# Meeting a Patch of Arginines: Nanobody Edits Against a Polyketide Cyclase-Like Protein

The target is a polyketide cyclase / dehydrase and lipid transport protein from Actinomycetes, or one domain of it. The site poses a mixed chemical problem. One strand offers the positively charged R7 and R8, and a neighboring helix adds R129, R130 and K134. Between the charges lie small, greasy alanines: A133, A137 and A141. A binder has to answer the charge and also fit the low ground between.

Target sequence: MQDVEVRRHVAAPVERVWELATDLEGAPRVVSGIESVEVLTPGPFAVGTRWRETRRIFGRSATEEMTVTAVEPHRSYTTEASGPGVRYVSGFAFAPSAGGGTDVTASFGAEPTTTVARVLGALTAPLGRRAIAKALAQDVADIATAAERG

The binder is a nanobody that reaches this site mostly with its long CDR3 loop, while Y59 in CDR2 sits at the edge. Residues are numbered sequentially along each chain.

Starting nanobody: QVQLVESGGGLVQAGDSLTLSCAASGRTFSIQYMGWFRQHPGKEREFVASISWSGSSTYYADSVKGRFTISRDDVKNMVYLQMNSLKPEDTAVYYCAATDIDADTVQAELYDYWGQGTQVTVSS

Here is the predicted structure of the unmutated complex.
């Protein structure tokens, strides 16, 4: 279930945008919302890659463990994280634009896994959706800025 | 803090053209994207087109691509929707909307500010 989806054109080739989006160790220098990343698995970005990602939210640090659950190289990937009674699913898709550059689509969904989480999620969804959309848009804009420099 | 006022709606015949206008006033510095949505009778609002506040990026729903053009006048804080080759299925109330999210989105709930709407009726 997708709660939020945003789109942005990036004036850079798909290969460059992909490289920046999937460089976990470089992410804190590129993505302003990411405070730190601790990569937990060896090897290249692939299904099963795991990392801990820390973000500063309302003056507090929050850390989530992220897992890559699907990859289509240079086209898309999906990540998941878990919270109490909730499964979070994020997606990124990359497509070459007809006029050059890359069209990026970023998405986020929270899937409640308990009745309590389902009810609470429904009551607060509008506030959370906007905040998530702004964070997602900023992440993509930061990647776009880095890709367009180089 | 942002007010949006649409104008330009009306009754036209299939094949005609029509230009909708949206005037933005108030604290417009927070706007990142503006768009047009439309609502057919008994349906939810659907995305039509959007433009970044800078004017550099435009997006269209597949159903209007090639027929509609969104544009912006920076000086007047106006957004326009040029609608060409109108069809009866374009009949709807058209709404201007604005968001402070720095990306395109088709999700109406992610737009903060809305106009009252302007009726477009296309007779066959």
């Amino acid at each position: 279930m997708q709660d939020v989806e945003v789109r942005r054109h990036v004036a850079a080739p798909v290969e460059r945008v992909w490289e920046l989006a999937t460089d976990l160790e470089g992410a804190p220098r590129v993505v302003s919302g990411i405070e730190s990343v601790e990569v937990l698995t060896p090897g290249p970005f692939a299904v099963g890659t795991r990392w801990r990602e820390t973000r500063r939210i309302f003056g507090r640090s929050a850390t989530e463990e992220m897992t890559v659950t699907a990859v289509e190289p240079h086209r898309s990937y999906t990540t998941e994280a878990s919270g109490p009674g909730v499964r979070y699913v994020s997606g990124f898709a990359f497509a070459p634009s007809a006029g050059g550059g890359t069209d990026v689509t970023a998405s986020f969904g929270a899937e409640p896994t308990t009745t309590v989480a389902r009810v609470l999620g429904a009551l607060t969804a509008p506030l959370g959706r906007r905040a998530i959309a702004k964070a997602l848009a900023q992440d993509v804009a930061d990647i776009a800025t880095a890709a367009e420099r180089g | 803090q942002v007010q949006l006022v649409e104008s330009g709606g009306g009754l036209v015949q299939a094949g005609d053209s029509l230009t909708l206008s949206c005037a933005a006033s108030g604290r417009t510095f927070s706007i990142q994207y503006m768009g047009w949505f439309r609502q057919h009778p008994g349906k939810e609002r659907e995305f039509v087109a959007s433009i970044s506040w800078s004017g550099s990026s435009t997006y269209y729903a597949d159903s209007v691509k090639g027929r509609f053009t969104i544009s912006r006048d920076d000086v007047k804080n106006m957004v326009y929707l040029q609608m060409n080759s109108l069809k009866p299925e374009d009949t709807a109330v058209y709404y201007c909307a604005a968001t402070d999210i720095d990306a395109d989105t088709v999700q109406a709930e992610l737009y903060d500010y809305w106009g009252q709407g302007t009726q477009v009726t296309v007779s066959s």

Structures and outcomes here are all computed; no experiment has tested any of them. Each step edits the parent sequence, meaning the best design so far.

## Step 1: Y59N + D100Y + T105S

Problem: Y59N trims an aromatic ring in CDR2, D100Y swaps an acid for a ring early in CDR3, and T105S shaves a methyl group mid-loop. Does the combination make this binder stickier to the target?

Solution: No, it is predicted to be less sticky, so the parent sequence stays. D100 forms salt bridges with the target's R130 and K134; Y100 only rests against K134. N59 settles on R7, and S105 keeps T105's hydrogen bond to the backbone of E5. The likely cost is the lost negative charge at 100, though the edits came together.

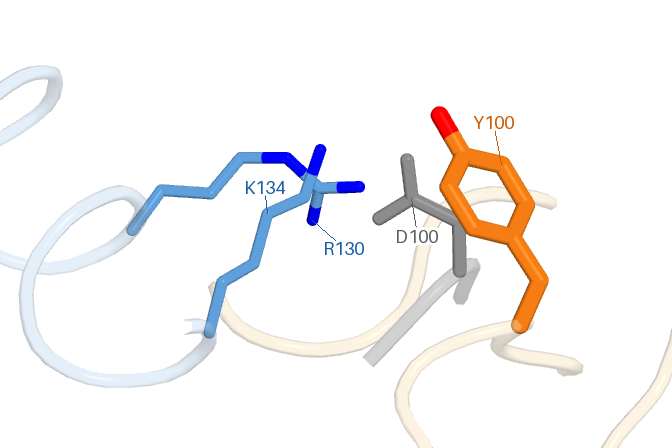
Close-up of D100Y near the target's R130 and K134, with the old side chain in gray, the new one in orange and the target in blue. The close-ups each come from a single predicted structure, whose polar contacts are dashed; the discussion ignores those that don't recur across predictions.

## Step 2: Y59R + D104L + L110V

Problem: Y59R brings a positive charge to CDR2, D104L removes a negative one from the middle of CDR3, and L110V shortens a greasy side chain near the loop's end. After these edits, does the binder bind the target more or less avidly?

Solution: Far less avidly, the model predicts, and the parent sequence stays. R59 finds a salt bridge with the target's E5 but sits close to the like-charged R7. L104 keeps the backbone pairing with R7 and loses D104's salt bridge to it. V110 still touches A133 but no longer R129 or R130. Losing an acid beside an arginine probably hurts, but the shares can't be separated.

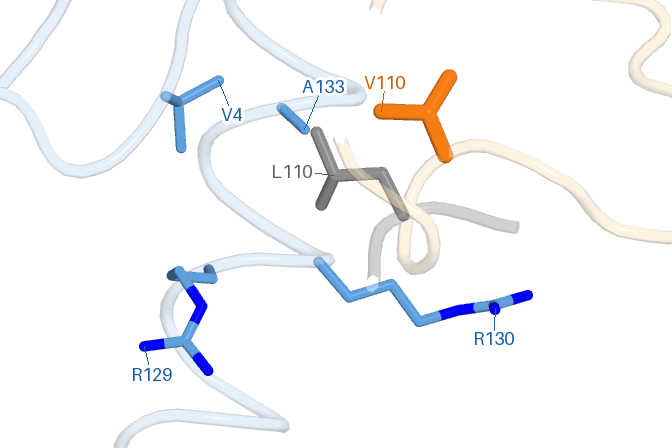
Close-up of L110V with the target's V4, R129, R130 and A133.

## Step 3: D102E + V106I

Problem: D102E lengthens an acid in CDR3 by one carbon, and V106I enlarges a greasy side chain farther along the loop. Is this variant better, worse, or the same as the running best for binding the target?

Solution: About the same, by prediction, so the parent sequence is kept. D102 pairs with the target's R8 through both its backbone and a salt bridge. E102 keeps the backbone bond, loses the salt bridge and leans on A141 instead. V106 has only a light touch on R7, and I106 has no lasting contact. The new contact with A141 may offset the lost charge pairing.

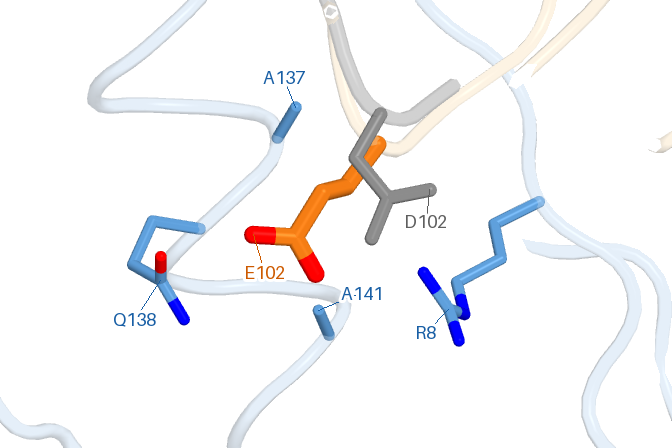
Close-up of D102E with the target's R8, A137, Q138 and A141.

## Step 4: D102E + Q107P

Problem: D102E returns, now beside Q107P, which puts a rigid ring where CDR3 had a flexible polar side chain. Does the pair disrupt the binder's association with the target?

Solution: Yes, severely, according to the model; the parent sequence stands. Q107's side chain bonds to the backbones of the target's D3 and E5 and lies against V4. P107 manages only slight contact with E5 and R129. T105's bond to E5 goes too, while E102 keeps its salt bridge with R8. Since D102E looked neutral in other company, the proline is the likelier culprit: its side chain cannot form those hydrogen bonds.

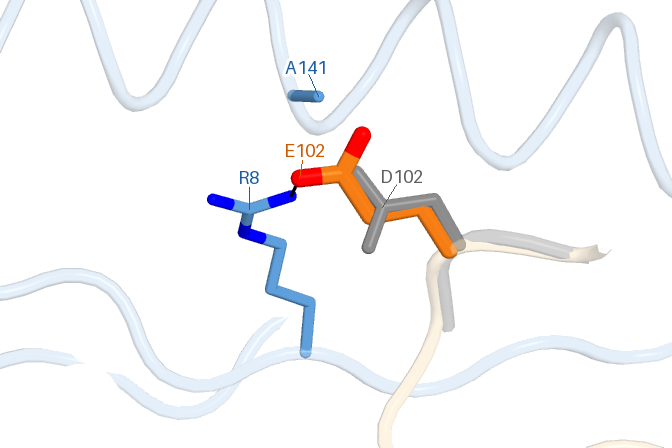
Close-up of D102E with the target's R8 and A141.

## Step 5: D102T + E109D

Problem: D102T trades an acid for a small, neutral, polar side chain, and E109D shortens an acid near the end of CDR3. Should this pair be considered gain-of-binding?

Solution: Yes, it is predicted to gain binding, and it becomes the new parent sequence. T102 gives up the salt bridge with the target's R8 but keeps the backbone bond there, and its side chain adds a hydrogen bond to the backbone of A137. D109 holds the salt bridge with R129, where Q107 now bonds as well. A small polar group may suit the ground near A137 better than a charge, though E109D could share the credit.

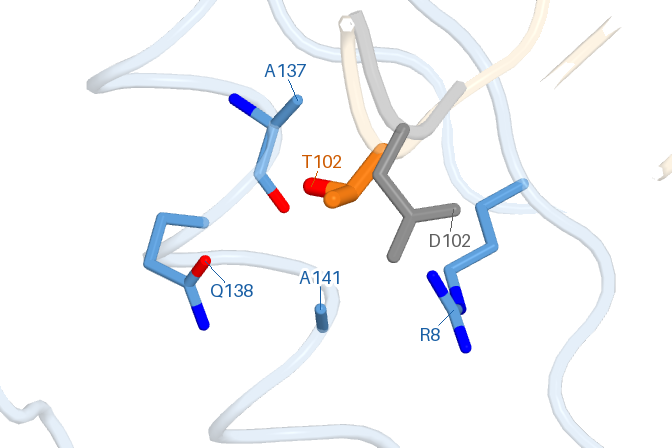
Close-up of D102T with the target's R8, A137, Q138 and A141.

## Step 6: D100E + A103E

Problem: D100E extends an acid, and A103E turns a tiny CDR3 side chain into a long charged one. Does this make the binder stickier?

Solution: No, far less sticky in the model's estimate, so the parent sequence remains. E100 loses D100's salt bridges with the target's R130 and K134, leaving a faint contact with R130. E103 gains a salt bridge with R8 but gives up A103's contact with V6. Backbone bonds from T102 and L110 also vanish. A long, charged side chain probably fits poorly where alanine nestled between V6 and A137.

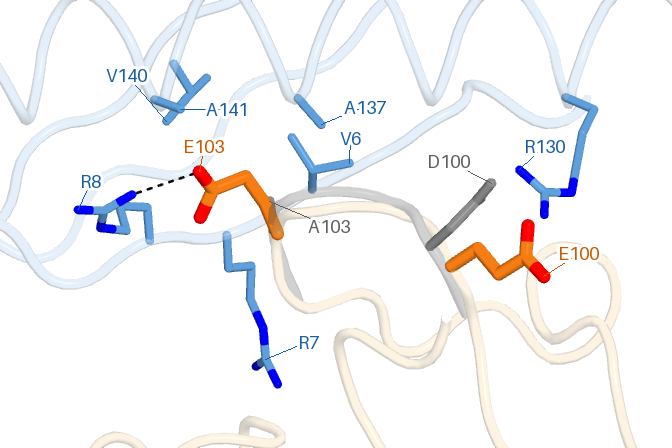
Close-up of D100E and A103E with the target's V6, R7, R8, R130, A137, V140 and A141.

## Step 7: Y59H + T99R + Y111W

Problem: Y59H changes the CDR2 ring, while T99R and Y111W put larger groups near the two ends of CDR3. With all three, does the binder bind more or less avidly?

Solution: Much less avidly, it is predicted, and the parent sequence holds. H59 still rests on the target's R7 but loses Y59's bond to the backbone of H9. R99 and W111 make no lasting contact. Elsewhere, D100 loses K134, I101 loses A133 and D104 loses its salt bridge with R7. An added positive charge near a basic patch is a plausible problem, but no single edit can be blamed.

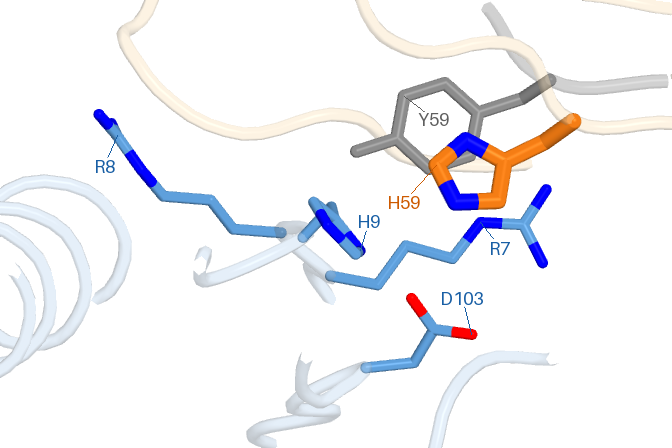
Close-up of Y59H with the target's R7, R8, H9 and D103.

## Step 8: I101Y + A103Q + D109Q

Problem: I101Y adds an aromatic ring, A103Q a longer polar chain, and D109Q neutralizes an acid, all in CDR3. Can we call this variant better, worse, or the same as the running best?

Solution: Worse, by a wide predicted margin; the parent sequence stays. The model finds no arrangement it trusts, so the new contacts can't be read. At stake were I101's contact with the target's R130 and A133, A103's fit against V6 and A137, and D109's salt bridge with R129. Glutamine cannot replace that last charge, which may be part of the trouble.

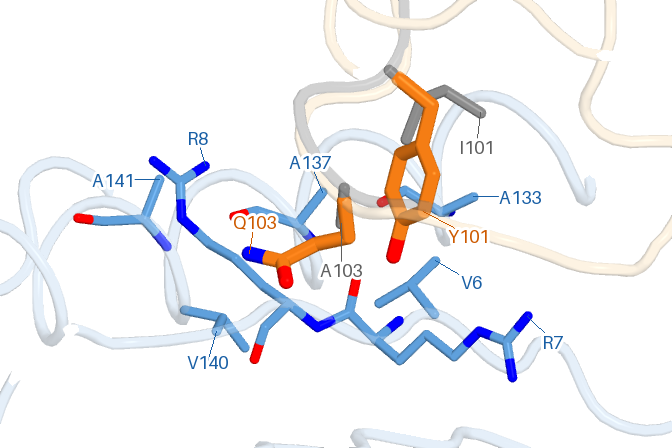
Close-up of I101Y and A103Q, laid onto the earlier design's pose, with the target's V6, R7, R8, A133, A137, V140 and A141.

## Step 9: T102P + D112P

Problem: Two prolines enter CDR3, T102P near its start and D112P near its end. Do they disrupt the binder's association with the target?

Solution: Yes, drastically, in the prediction, and the parent sequence is retained. The whole binding pose shifts. T102's bonds to the target's R8 and A137 disappear, as does D112's salt bridge with R130, and neither proline makes a lasting contact. Proline's rigidity and lack of a polar side chain probably both count here.

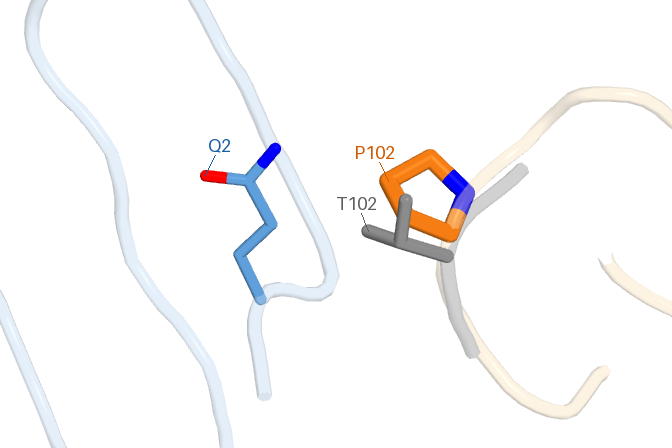
Close-up of T102P near the target's Q2, with the old binder laid onto the new pose.

## Step 10: I101Y + D104E + Y111H

Problem: I101Y returns in different company. D104E lengthens an acid in mid-loop, and Y111H changes a ring near the loop's end. Should this be considered a gain-of-binding variant?

Solution: Yes, a gain is predicted, and the trio joins the parent sequence. Y101 rests on the target's A133 and K134, where I101 had touched R130 and A133. E104 keeps every contact D104 had with R7, salt bridge included, and H111 stays peripheral. T102 adds a bond to the backbone of Q138, though three hydrogen bonds elsewhere are lost. The larger aromatic surface at 101 may help, but the edits are not separated.

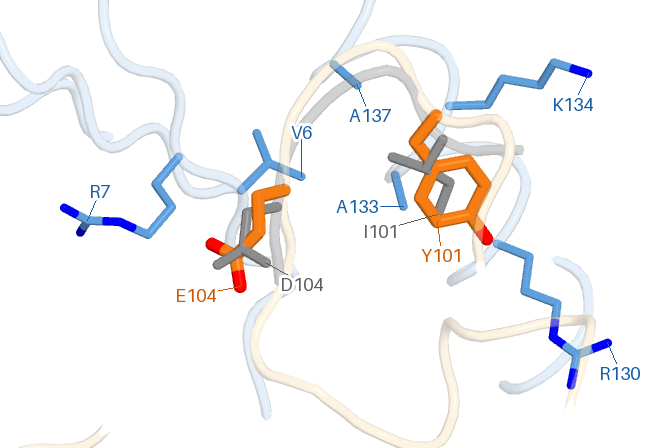
Close-up of I101Y and D104E with the target's V6, R7, R130, A133, K134 and A137.

## Step 11: T102I + E104K

Problem: T102I replaces a polar side chain with a greasy one, and E104K reverses a charge. Is the binder stickier for it?

Solution: No, it is predicted to be far less sticky, and the parent sequence stays. No trustworthy pose emerges. The parent's E104 forms a salt bridge with the target's R7, and T102's side chain bonds to the backbones of A137 and Q138. Lysine would set positive against positive at R7, a likely source of repulsion.

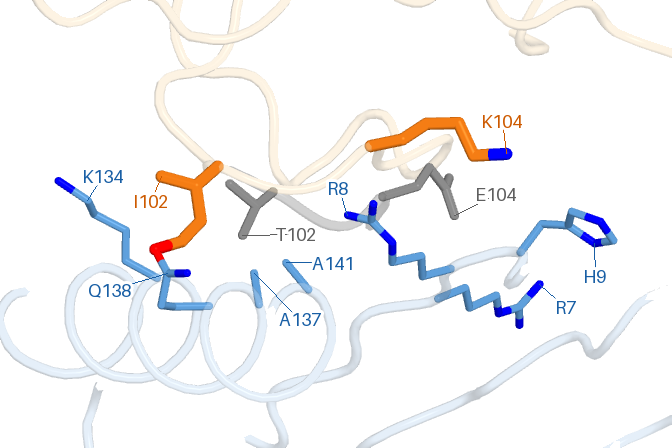
Close-up of T102I and E104K with the target's R7, R8, H9, K134, A137, Q138 and A141.

## Step 12: Y101R + T102I + D109F

Problem: Y101R swaps a ring for a positive charge, T102I again removes a polar group, and D109F replaces an acid with a ring. Is binding more or less avid?

Solution: Far less avid, the model expects, so nothing is carried forward. Again it settles on no reliable pose. The parent has Y101 against A133 and K134 of the target, and D109 in a salt bridge with R129. Adding a positive charge and removing a negative one both look ill-suited to this basic surface.

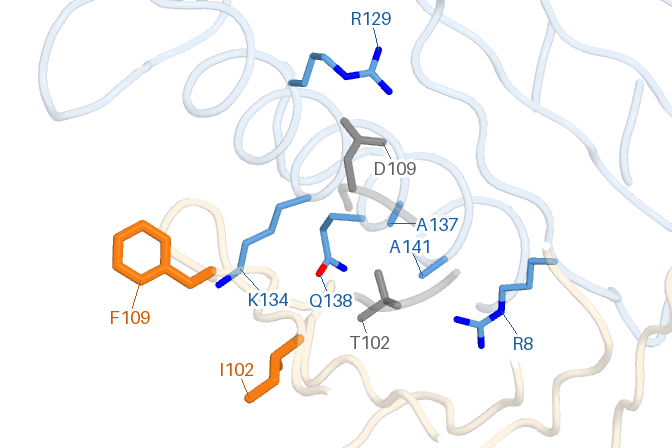
Close-up of T102I and D109F, laid onto the earlier design's pose, with the target's R8, R129, K134, A137, Q138 and A141.

## Step 13: Y59Q + A103Y + E104Q

Problem: Y59Q removes the CDR2 ring, A103Y puts a large ring in place of a methyl group, and E104Q neutralizes an acid. Is the variant better, worse, or the same?

Solution: Much worse, by prediction; the parent sequence is unchanged. The model offers no dependable pose. In the parent, Y59 and E104 both engage the target's R7, and A103 sits against V6 and A137. Tyrosine may simply be too big for position 103, while glutamine lacks the charge to pair with R7.

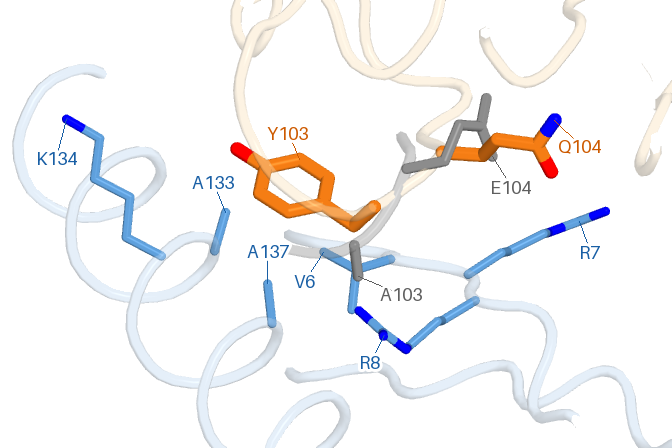
Close-up of A103Y and E104Q with the target's V6, R7, R8, A133, K134 and A137.

## Step 14: T102V + E104D + L110D

Problem: T102V is close to a same-size swap that loses the hydroxyl, E104D shortens an acid, and L110D turns a greasy side chain into a charged one. Is association with the target disrupted?

Solution: Yes, heavily, in the model's view, and the parent sequence stays. D104 keeps all of E104's contacts with the target's R7, so it is an unlikely cause. V102 lies against A137, Q138 and A141 but loses the side-chain hydrogen bonds. D110 gains a salt bridge with R129 yet no longer covers R130 and A133, and Q107 loses its contacts with D3, V4 and E5. The lost greasy contact at 110 probably matters.

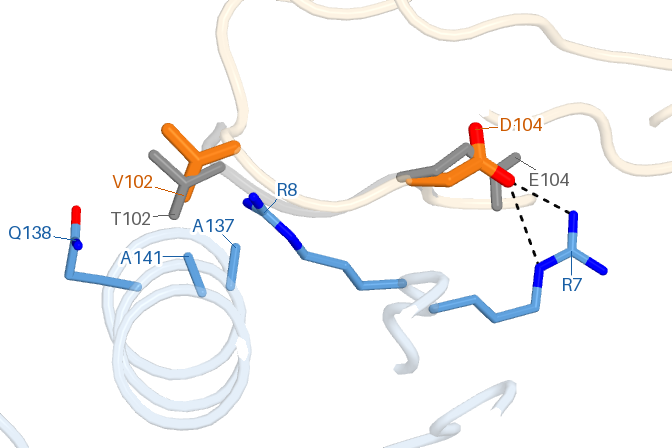
Close-up of T102V and E104D with the target's R7, R8, A137, Q138 and A141.

## Step 15: Y101L + E104S + T105Y

Problem: Y101L exchanges a ring for a smaller greasy chain, E104S removes an acid, and T105Y enlarges a small polar residue. Does this count as gain-of-binding?

Solution: No, a large loss is predicted, and the parent sequence is kept. No credible pose is found. The parent relies on E104's salt bridge with the target's R7 and T105's bond to the backbone of E5. Serine is neutral and short, so it cannot replace that salt bridge.

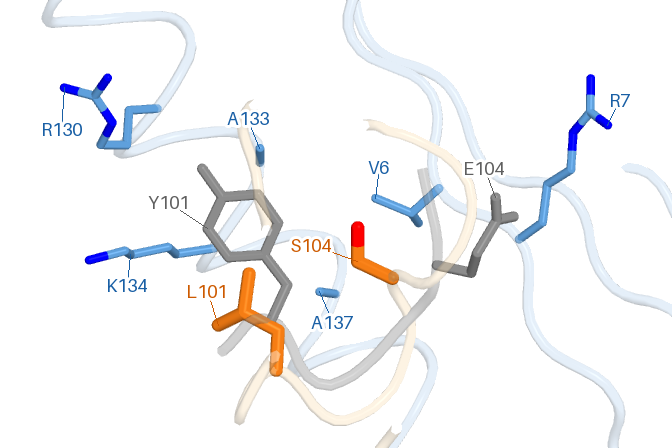
Close-up of Y101L and E104S with the target's V6, R7, R130, A133, K134 and A137.

## Step 16: V106T + D112E

Problem: V106T makes a greasy CDR3 residue polar, and D112E lengthens an acid near the loop's end. Is the binder stickier with both?

Solution: Yes, stickier by prediction, and both edits enter the parent sequence. The contacts don't explain why. D112's salt bridge with the target's R130 fades to a slight touch from E112, and T106 only skims R7. The one clear addition is elsewhere: Y59 again bonds to the backbone of H9.

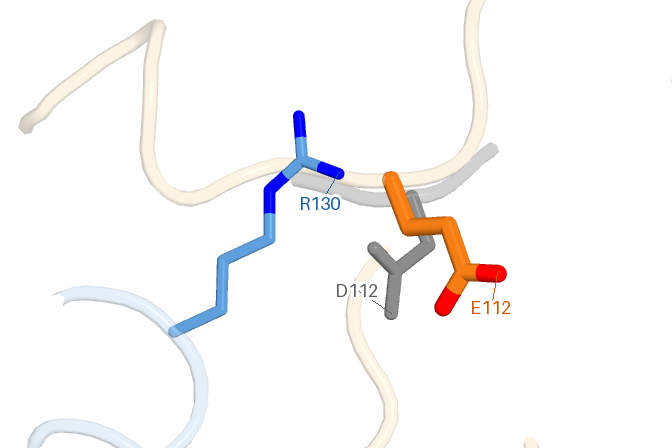
Close-up of D112E with the target's R130.

## Step 17: Y101I + T102D + T106I

Problem: Y101I and T102D restore the starting residues at those positions, and T106I makes position 106 greasy. Does the binder now bind more or less avidly?

Solution: Less avidly, it is predicted, and the parent sequence holds. I101 still touches the target's A133 and K134. D102 regains a salt bridge with R8 but loses T102's bonds to the backbones of A137 and Q138. Bonds from Y59 to H9 and from D109 to R130 also go. The charge pairing at R8 seems not to make up for the lost hydrogen bonds.

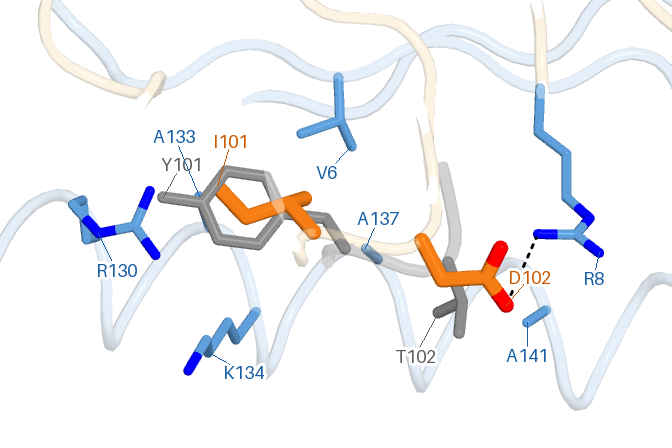
Close-up of Y101I and T102D with the target's V6, R8, R130, A133, K134, A137 and A141.

## Step 18: E104T + T105D

Problem: E104T removes an acid, and T105D places one right next door. Is this variant better, worse, or the same?

Solution: Far worse, the model predicts, and the parent sequence is retained. It yields no reliable pose. The negative charge moves from beside the target's R7 to a position that had bonded to the backbone of E5, itself an acid. Repulsion there is plausible.

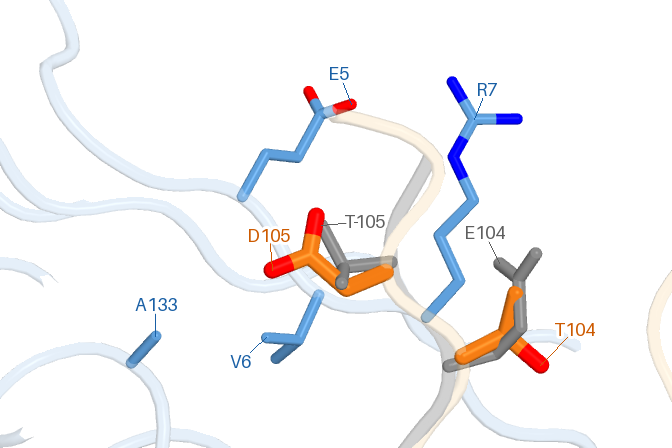
Close-up of E104T and T105D with the target's E5, V6, R7 and A133.

## The design that remains

The best design overall is the one from step 16. It carries D102T + E109D + I101Y + D104E + Y111H + V106T + D112E relative to the start, and is predicted to bind far better.

Final nanobody: QVQLVESGGGLVQAGDSLTLSCAASGRTFSIQYMGWFRQHPGKEREFVASISWSGSSTYYADSVKGRFTISRDDVKNMVYLQMNSLKPEDTAVYYCAATDYTAETTQADLHEYWGQGTQVTVSS

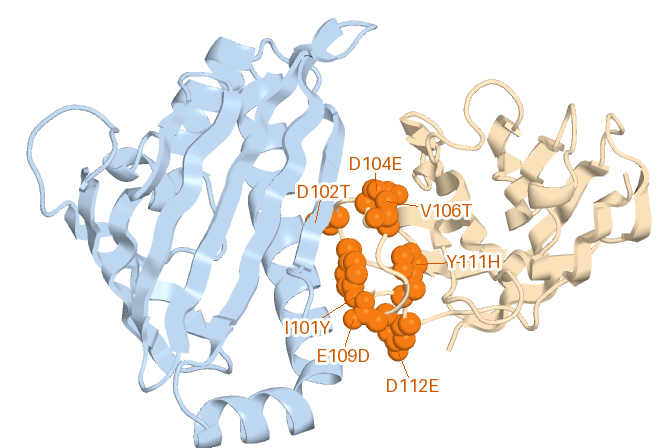
The whole final complex, with the target in pale blue, the binder in pale orange and the side chains that differ from the start as orange spheres.

## What this target wants from a binder

The predictions favor negative charge at three CDR3 positions. At 104, aspartate and glutamate both pair with the target's R7, and every set that put a neutral or positive residue there fell far behind. At 109, an acid meets R129. At 100, aspartate suits best, since even glutamate lost its salt bridges.

Between the charges, shape matters. Position 103 favors alanine; every larger replacement came in a losing set. Position 110 favors leucine, and 101 favors tyrosine, although tyrosine also appeared in one failed combination.

Small polar groups serve the target's backbone. T102 reaches A137 and Q138, T105 reaches E5, and Q107 reaches D3 and E5. In CDR2, Y59 is worth keeping, as no set that replaced it did well.

What to avoid: positive charge facing the arginines, bulk at 103 and proline within CDR3. Positions 106 and 112 remain open questions, because their contacts are weak and don't account for the predicted gain. Most edits were tested in groups, so these are leanings, not isolated effects.